The binder covered a surface of the Streptomyces Activator of HSP90 ATPase 1 family protein made up of several β-strands and a neighbouring helix. It was a nanobody (VHH) of 126 residues, numbered here sequentially along the chain rather than by an antibody scheme.

Target sequence: MPVGLTQDAGWEIGVSKTLPLPVAVVWDFLMSPEGLSLWLGPGAALPAEGDAALRSLRPRDRVRLSYGETVLQVAVSPAGDGRTVLRFHQEHMESAEERERQRAHWKGVMATIVRRVGE

Starting nanobody: QVQLQESGGGLVQAGGSLRLSCAASERTSNLEAMGWFRQGPGKEREFAAAILQLGGSTYYADSVKGRFTISRDNDKNTVYLQMNSLKPDDTAVYYCAALDILNDGGPYEAGEYDYWGQGTQVTVSS

Predicted structure:
Amino acid sequence: MPVGLTQDAGWEIGVSKTLPLPVAVVWDFLMSPEGLSLWLGPGAALPAEGDAALRSLRPRDRVRLSYGETVLQVAVSPAGDGRTVLRFHQEHMESAEERERQRAHWKGVMATIVRRVGE
Amino acid sequence: QVQLQESGGGLVQAGGSLRLSCAASERTSNLEAMGWFRQGPGKEREFAAAILQLGGSTYYADSVKGRFTISRDNDKNTVYLQMNSLKPDDTAVYYCAALDILNDGGPYEAGEYDYWGQGTQVTVSS
Repeated sequence: MPVGLTQDAGWEIGVSKTLPLPVAVVWDFLMSPEGLSLWLGPGAALPAEGDAALRSLRPRDRVRLSYGETVLQVAVSPAGDGRTVLRFHQEHMESAEERERQRAHWKGVMATIVRRVGE
Repeated sequence: QVQLQESGGGLVQAGGSLRLSCAASERTSNLEAMGWFRQGPGKEREFAAAILQLGGSTYYADSVKGRFTISRDNDKNTVYLQMNSLKPDDTAVYYCAALDILNDGGPYEAGEYDYWGQGTQVTVSS
């Protein structure tokens, strides 16, 4: 199979970065209005609790949500020494071209988050 | 942007050893991975070795496994490639590379890397 294609999940991509901040700090930023605007788009909010589009939410761990026709997961985990691994994973993309566009998008989102949390 | 500068290349006899260095212009602790790629005469650039920031995990191409060792000294912002038991087939330009955001596919593909050095020639004579 080509890189990034799975039999059950379609085209998928994941990107990660280790941040020099505790899990709680990173997560609380991601869930803030500013954070949500960065990774979900201007003025965005998570789907409400009970909405099927919010597929799961484990505070300070991960969230999965419907993202157009795809599924997006945002996860944080401890990396030792007070650091956090932040990961964006998107699955169920329809083509290699969409996958490459989304890879570039999530790398850009990650870079922006890194700059903001370092201010 | 991150600038990478390789050194340590040269001419060595088969069976010999060489240590390559790659100095980064930024703190290497801010890079998710650093690695080495090589391009032999008439060949495409290929993966040789990589080291991740998280956990210090190391990865090697099958052709160099057991002979090459990658290591990192974050205090000096430098990555090293210790090359032992060199063979004529190891003759190549060796490129240091770094990436800022790690892809799920791991550190194996040249297209995943954001920053590249100029390369250093290693020539292994028979």

All structures and changes in binding came from computation, and none was measured. Each trial was built on and compared with the baseline, the best design up to that point. Substitutions always refer to the nanobody.

## Trial 1: E112D

E112 in CDR3 formed a salt bridge with R103 on the target's helix. Shortening it to aspartate was predicted to be beneficial, and E112D entered the baseline. D112 kept the bridge, while the binder's L54 lost contact with target V85. A shorter, less flexible acid may have held the arginine at a lower entropic cost.

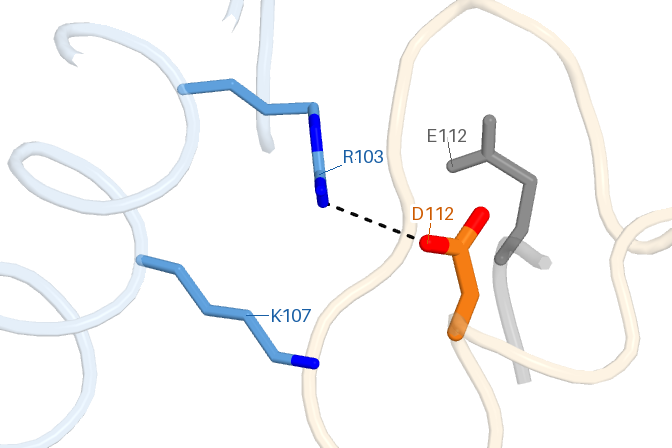
E112D near target R103 and K107, with the old side chain in gray, the new one in orange and target residues in blue. Dashes in these pictures mark polar contacts in a single prediction; some don't hold up in repeat predictions, and the text doesn't count them.

## Trial 2: L31V/L54S/I101S/D112F

L31 in CDR1 grazed target K17, and L54 in CDR2 rested on A79. In CDR3, I101 packed against target V15, K107, M110 and A111, and D112 paired with R103. The combination was predicted to diminish binding greatly and was discarded. No reliable pose emerged. Losing both hydrophobic packing and a charge pair was a plausible cause, but no single substitution could be blamed.

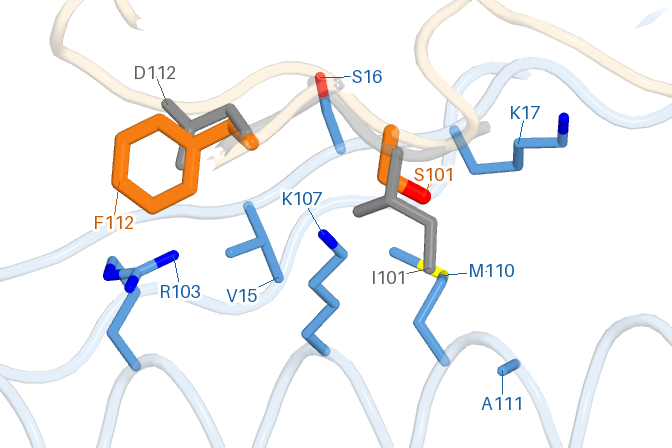
I101S and D112F overlaid on the earlier pose, near target V15, R103, K107, M110 and A111.

## Trial 3: L102F

L102 in CDR3 made a backbone-to-backbone hydrogen bond with target S16. The phenylalanine variant was predicted to bind more weakly, so leucine stayed. The hydrogen bond survived, leaving the loss unexplained by the contacts.

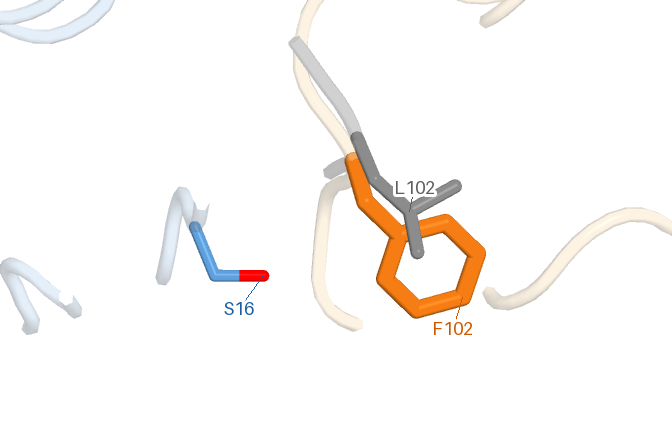
L102F beside target S16.

## Trial 4: E32F

E32 in CDR1 lay against target K17 and T18, forming a salt bridge with the lysine and a hydrogen bond to the threonine's backbone. Phenylalanine was predicted to be strongly deleterious and was rejected. The binder could no longer be placed with confidence, probably because a bulky, nonpolar ring could supply neither polar interaction.

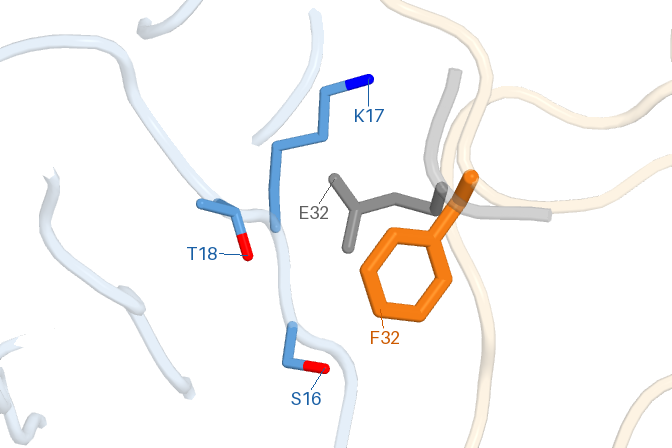
E32F beside target S16, K17 and T18.

## Trial 5: L31W/E32G/Q53R/D104W

L31 and the CDR2 residue Q53 had only glancing contacts, with target K17 and R83 respectively, while E32 engaged K17 and T18. D104 in CDR3 packed against and hydrogen-bonded to target G14 and formed a salt bridge with R87. This variant was far inferior by the score and was dropped. Its pose was uncertain. Removing two acids and adding an arginine probably suited this basic surface poorly, though the bulky tryptophans may also have interfered.

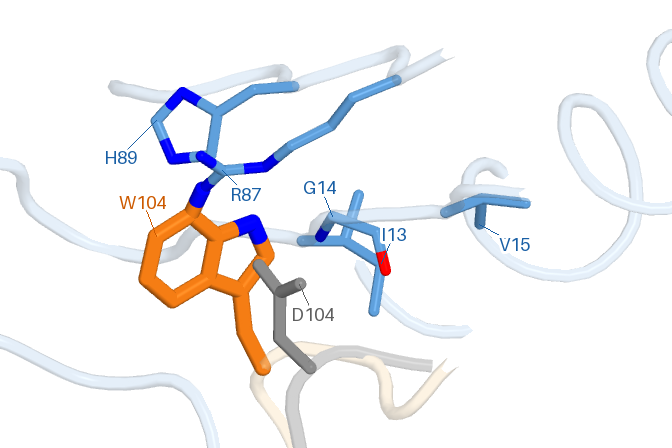
D104W near target I13, G14, V15, R87 and H89.

## Trial 6: E32Q/L54N/D100E/I101E

E32 held target K17 and T18, L54 touched A79, and D100 in CDR3 had a backbone hydrogen bond to K17. I101 sat between the strand residue V15 and the target's helix. Together, the substitutions were predicted to diminish binding severely, and none was kept. There was no dependable pose to inspect. A charge in I101's largely nonpolar site could have been costly, as could neutralising E32, but the effects were not separable.

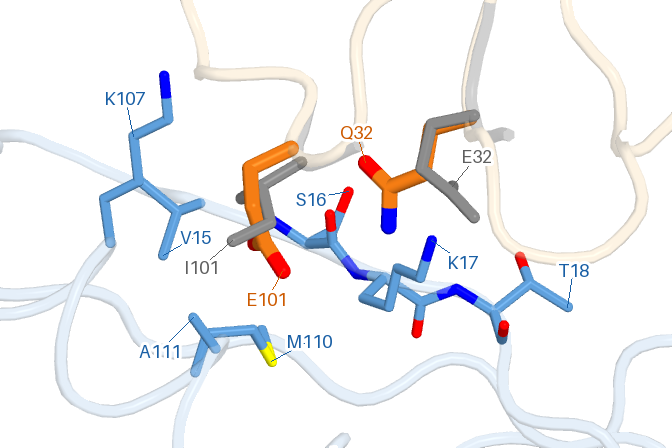
I101E and E32Q overlaid on the earlier pose, near target V15, K17, T18, K107 and M110.

## Trial 7: N103E

The binder's N103, in CDR3, only brushed target G14 and V15. With glutamate there, the nanobody was predicted to bind more tightly, and it became the baseline. E103 packed against the target's R103 and formed salt bridges with both that arginine and K107. Its added reach and negative charge likely turned an underused position into a partner for the basic helix.

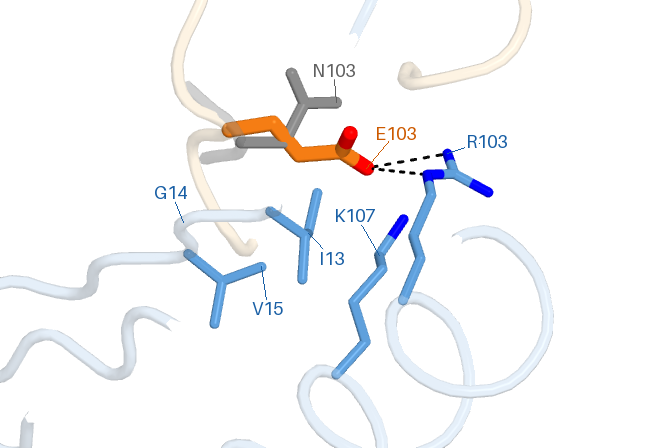
Binder N103E near target G14, V15, R103 and K107.

## Trial 8: E32Y

In this baseline, E32 packed against target K17 and T18 and hydrogen-bonded to T18, including its backbone. Tyrosine was predicted to be highly deleterious, and glutamate remained. As with phenylalanine, no convincing pose was found. The added hydroxyl apparently could not make an aromatic ring a replacement for the smaller, flexible acid.

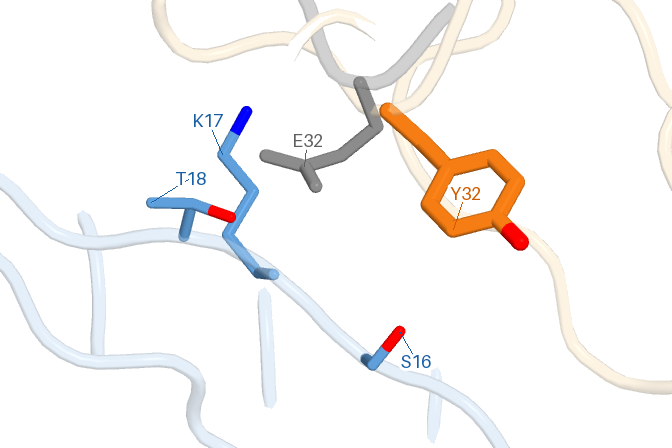
E32Y overlaid on the earlier pose, beside target S16, K17 and T18.

## Trial 9: E109D

E109 in CDR3 had no lasting contact with the target. The change to aspartate was predicted to be neutral and was not adopted. D109 made no stable contact either, so side-chain length probably mattered little here.

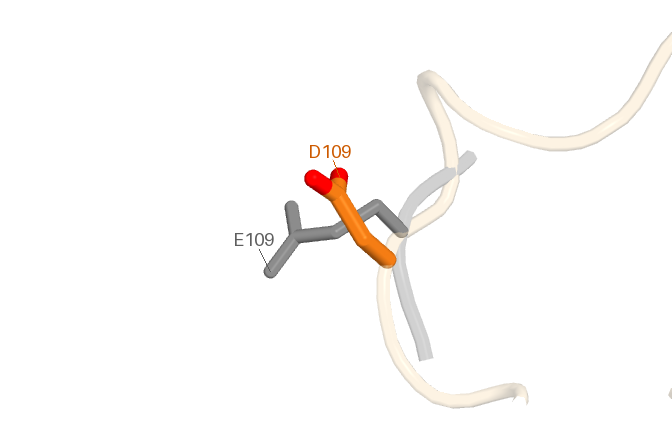
E109D, with no target residue near enough to be shown.

## Trial 10: N30S

N30 in CDR1 made a backbone hydrogen bond to target K17. Serine left predicted binding essentially unchanged, and the baseline stood. S30 kept the bond, consistent with an interaction that did not need the asparagine side chain.

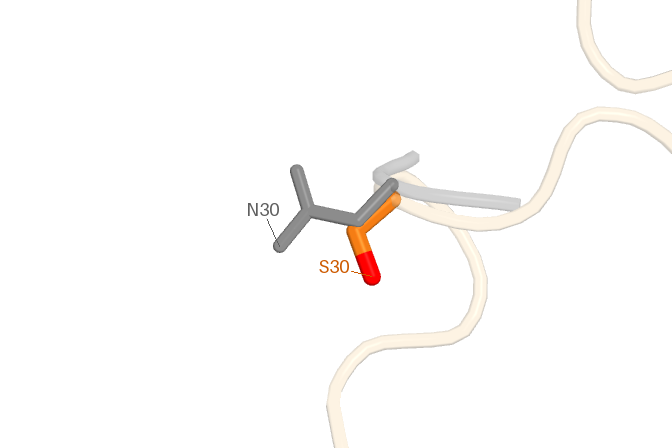
N30S, with no target residue within drawing range.

## Trial 11: E32T/I101F/L102T/E103I

E32 engaged target K17 and T18, I101 packed on V15, K107 and M110, and L102 bonded to the S16 backbone. The binder's E103 paired with target R103 and K107. The variant was predicted to bind much more weakly and was set aside. Its placement could not be trusted. Two acids were gone and the ring at 101 may have crowded its site, but their separate costs were unknown.

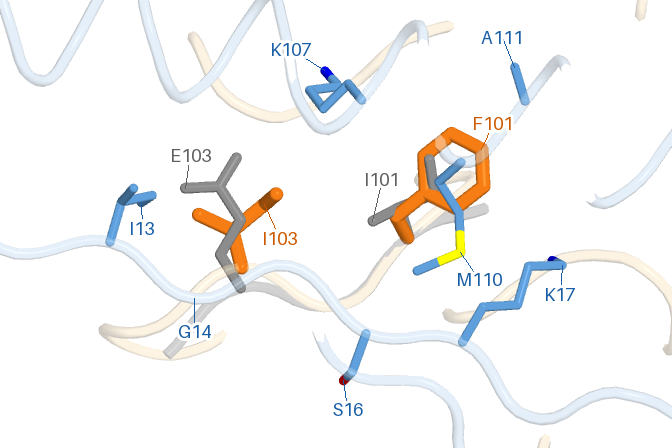
I101F and E103I near target G14, S16, K107, M110 and A111.

## Trial 12: L102Q

L102 met the target through its main-chain hydrogen bond with S16. Glutamine was inferior by the score and was not retained. Again the bond persisted, and the contacts offered no explanation. Since both an aromatic and a polar replacement fell short, leucine may have helped to shape the CDR3 loop.

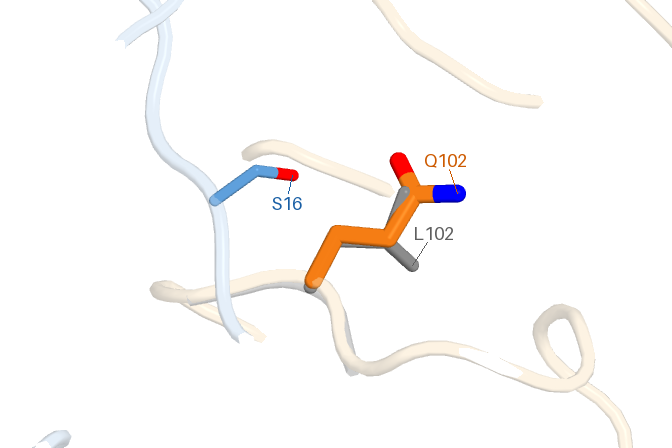
L102Q beside target S16.

## Trial 13: G111S

G111 in CDR3 was in marginal contact with target R103. Serine was predicted to be neutral, so the baseline kept glycine. S111 likewise only skimmed the arginine, suggesting that a small side chain fitted without adding much.

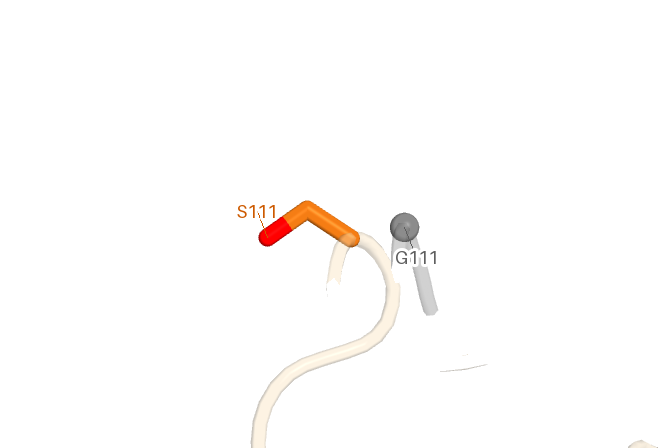
G111S, with no target residue close enough to appear.

## Trial 14: N30S/S57T/A110E/G111S

N30 had its backbone bond to target K17, and G111 grazed R103. Neither S57 in CDR2 nor A110 in CDR3 touched the target consistently. This set was predicted to boost binding, and all four substitutions were carried forward.

S30 preserved the bond to K17, and S111 now made a backbone hydrogen bond to target R103, while E32 stopped packing on T18. T57 and E110 had no persistent contacts. Because N30S and G111S had each been neutral alone, the gain presumably involved the other substitutions or the combination. E110 might have adjusted the loop or added long-range attraction to the basic helix, but it was never tested alone.

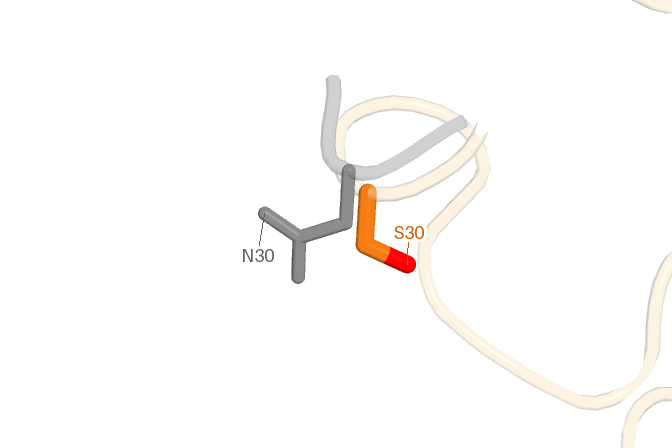
N30S, shown without target residues because none lay close enough.

## Trial 15: L99I

L99 in CDR3 made no sustained contact with the target. The isoleucine variant was about level by the score, and leucine was retained. I99 also stayed off the interface, which may explain why a similar hydrophobic residue was tolerated. The binder's D112 lost its salt bridge with target R103 without an evident penalty.

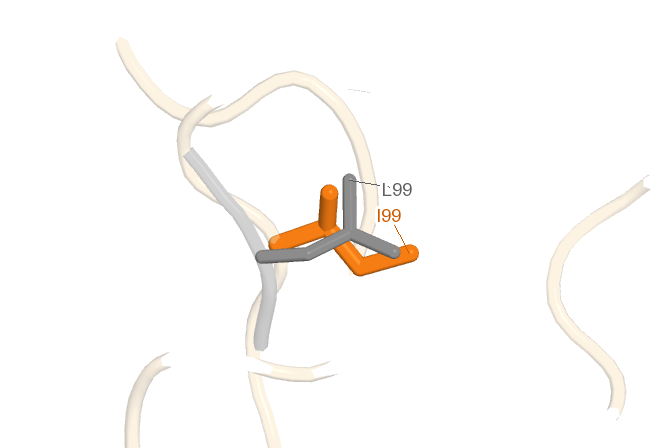
L99I, with no target residue near enough to be drawn.

## Trial 16: L54Y/L102S/D104N/S111Q

L54 packed on target A79, and L102 and S111 had backbone hydrogen bonds to S16 and R103 respectively. D104 lay along target G14 and paired with R87. The combination was predicted to be deleterious and was left out.

Y54 packed on target R83 instead of A79, and S102 and Q111 kept the backbone bonds. N104 stayed on G14, adding hydrogen bonds to its backbone and to target E12, but lacked the salt bridge with R87. E32 also lost its bridge to K17. The new hydrogen bonds may not have repaid the lost charge pairs, although replacing L102, already unfavourable in single trials, could also account for the result.

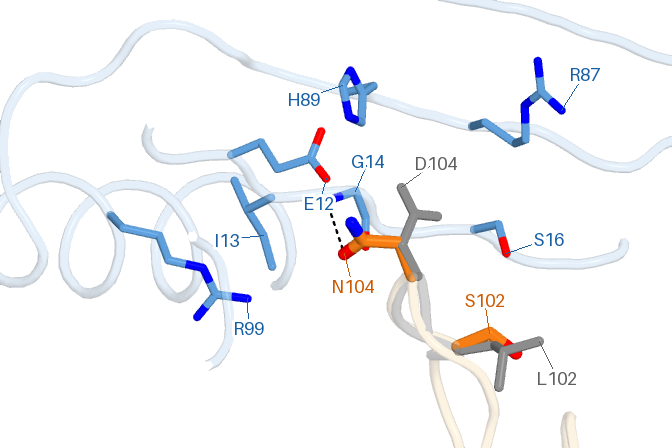
D104N and L102S near target E12, G14, S16 and R87.

## Trial 17: S30N/E103N/G106E/S111G

S30 and S111 had backbone hydrogen bonds to target K17 and R103, and the binder's E103 formed salt bridges with target R103 and K107. G106 in CDR3 had no regular contact. The variant was predicted to bind far more weakly, so the baseline was unchanged.

N30 kept its bond, but N103 merely packed on the arginine, and neither G111 nor E106 held a contact. I101 gained packing on target A111, and D104 gained a hydrogen bond to the G14 backbone. Given trial 7, losing the salt bridges from position 103 probably contributed. The missing bond at 111 and the loss of glycine's flexibility at 106 may have added to the cost.

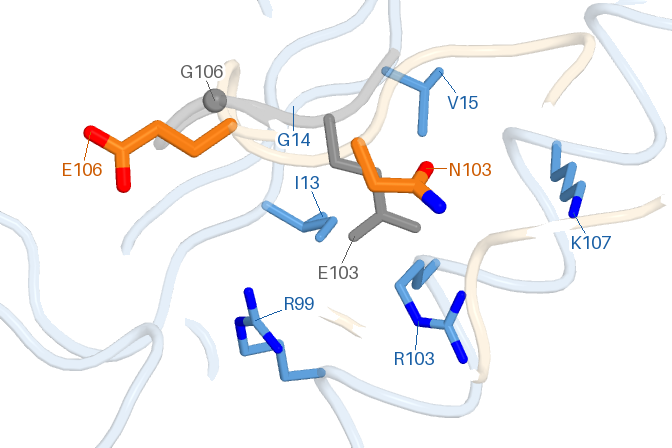
E103N and G106E near target G14, V15, R99, R103 and K107.

## The resulting design

The best design overall came from trial 14 and carried N30S/S57T/N103E/A110E/G111S/E112D. It was far superior to the starting nanobody by the score, and its interface was modelled with confidence.

Final nanobody: QVQLQESGGGLVQAGGSLRLSCAASERTSSLEAMGWFRQGPGKEREFAAAILQLGGTTYYADSVKGRFTISRDNDKNTVYLQMNSLKPDDTAVYYCAALDILEDGGPYEESDYDYWGQGTQVTVSS

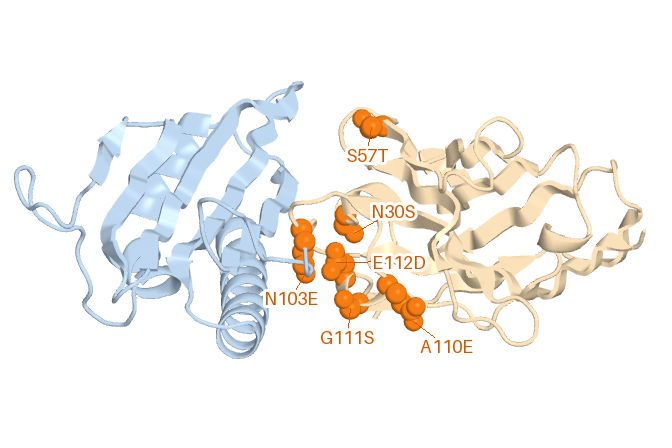
The whole final complex, with the target in pale blue, the binder in pale orange and side chains that differ from the start as orange spheres.

## What the predictions favoured

The predictions favoured acidic side chains facing the target's basic residues. On the helix, the binder's E103 paired with target R103 and K107, D112 with R103, and D114 with K107. On the strands, D104 paired with target R87, while E32 engaged K17 and T18. Single substitutions supported glutamate over asparagine at 103, aspartate over glutamate at 112, and glutamate over aromatic residues at 32.

The rest of the interface relied on main-chain hydrogen bonds and a little hydrophobic packing. The binder's L102 and D104 bonded to the backbone of target S16 and G14, S30 and D100 to K17, and S111 to R103. I101 packed against target V15, K107 and M110, and L54 against A79. Keeping those two aliphatic was the cautious choice, since they were only ever changed in combinations. Binder positions 30, 99, 109 and 111 tolerated conservative substitutions.

The clearest things to avoid were aromatic residues at 32 and phenylalanine or glutamine in place of L102, even with its backbone bond intact. Every combination that removed an interface acid was also predicted to diminish binding.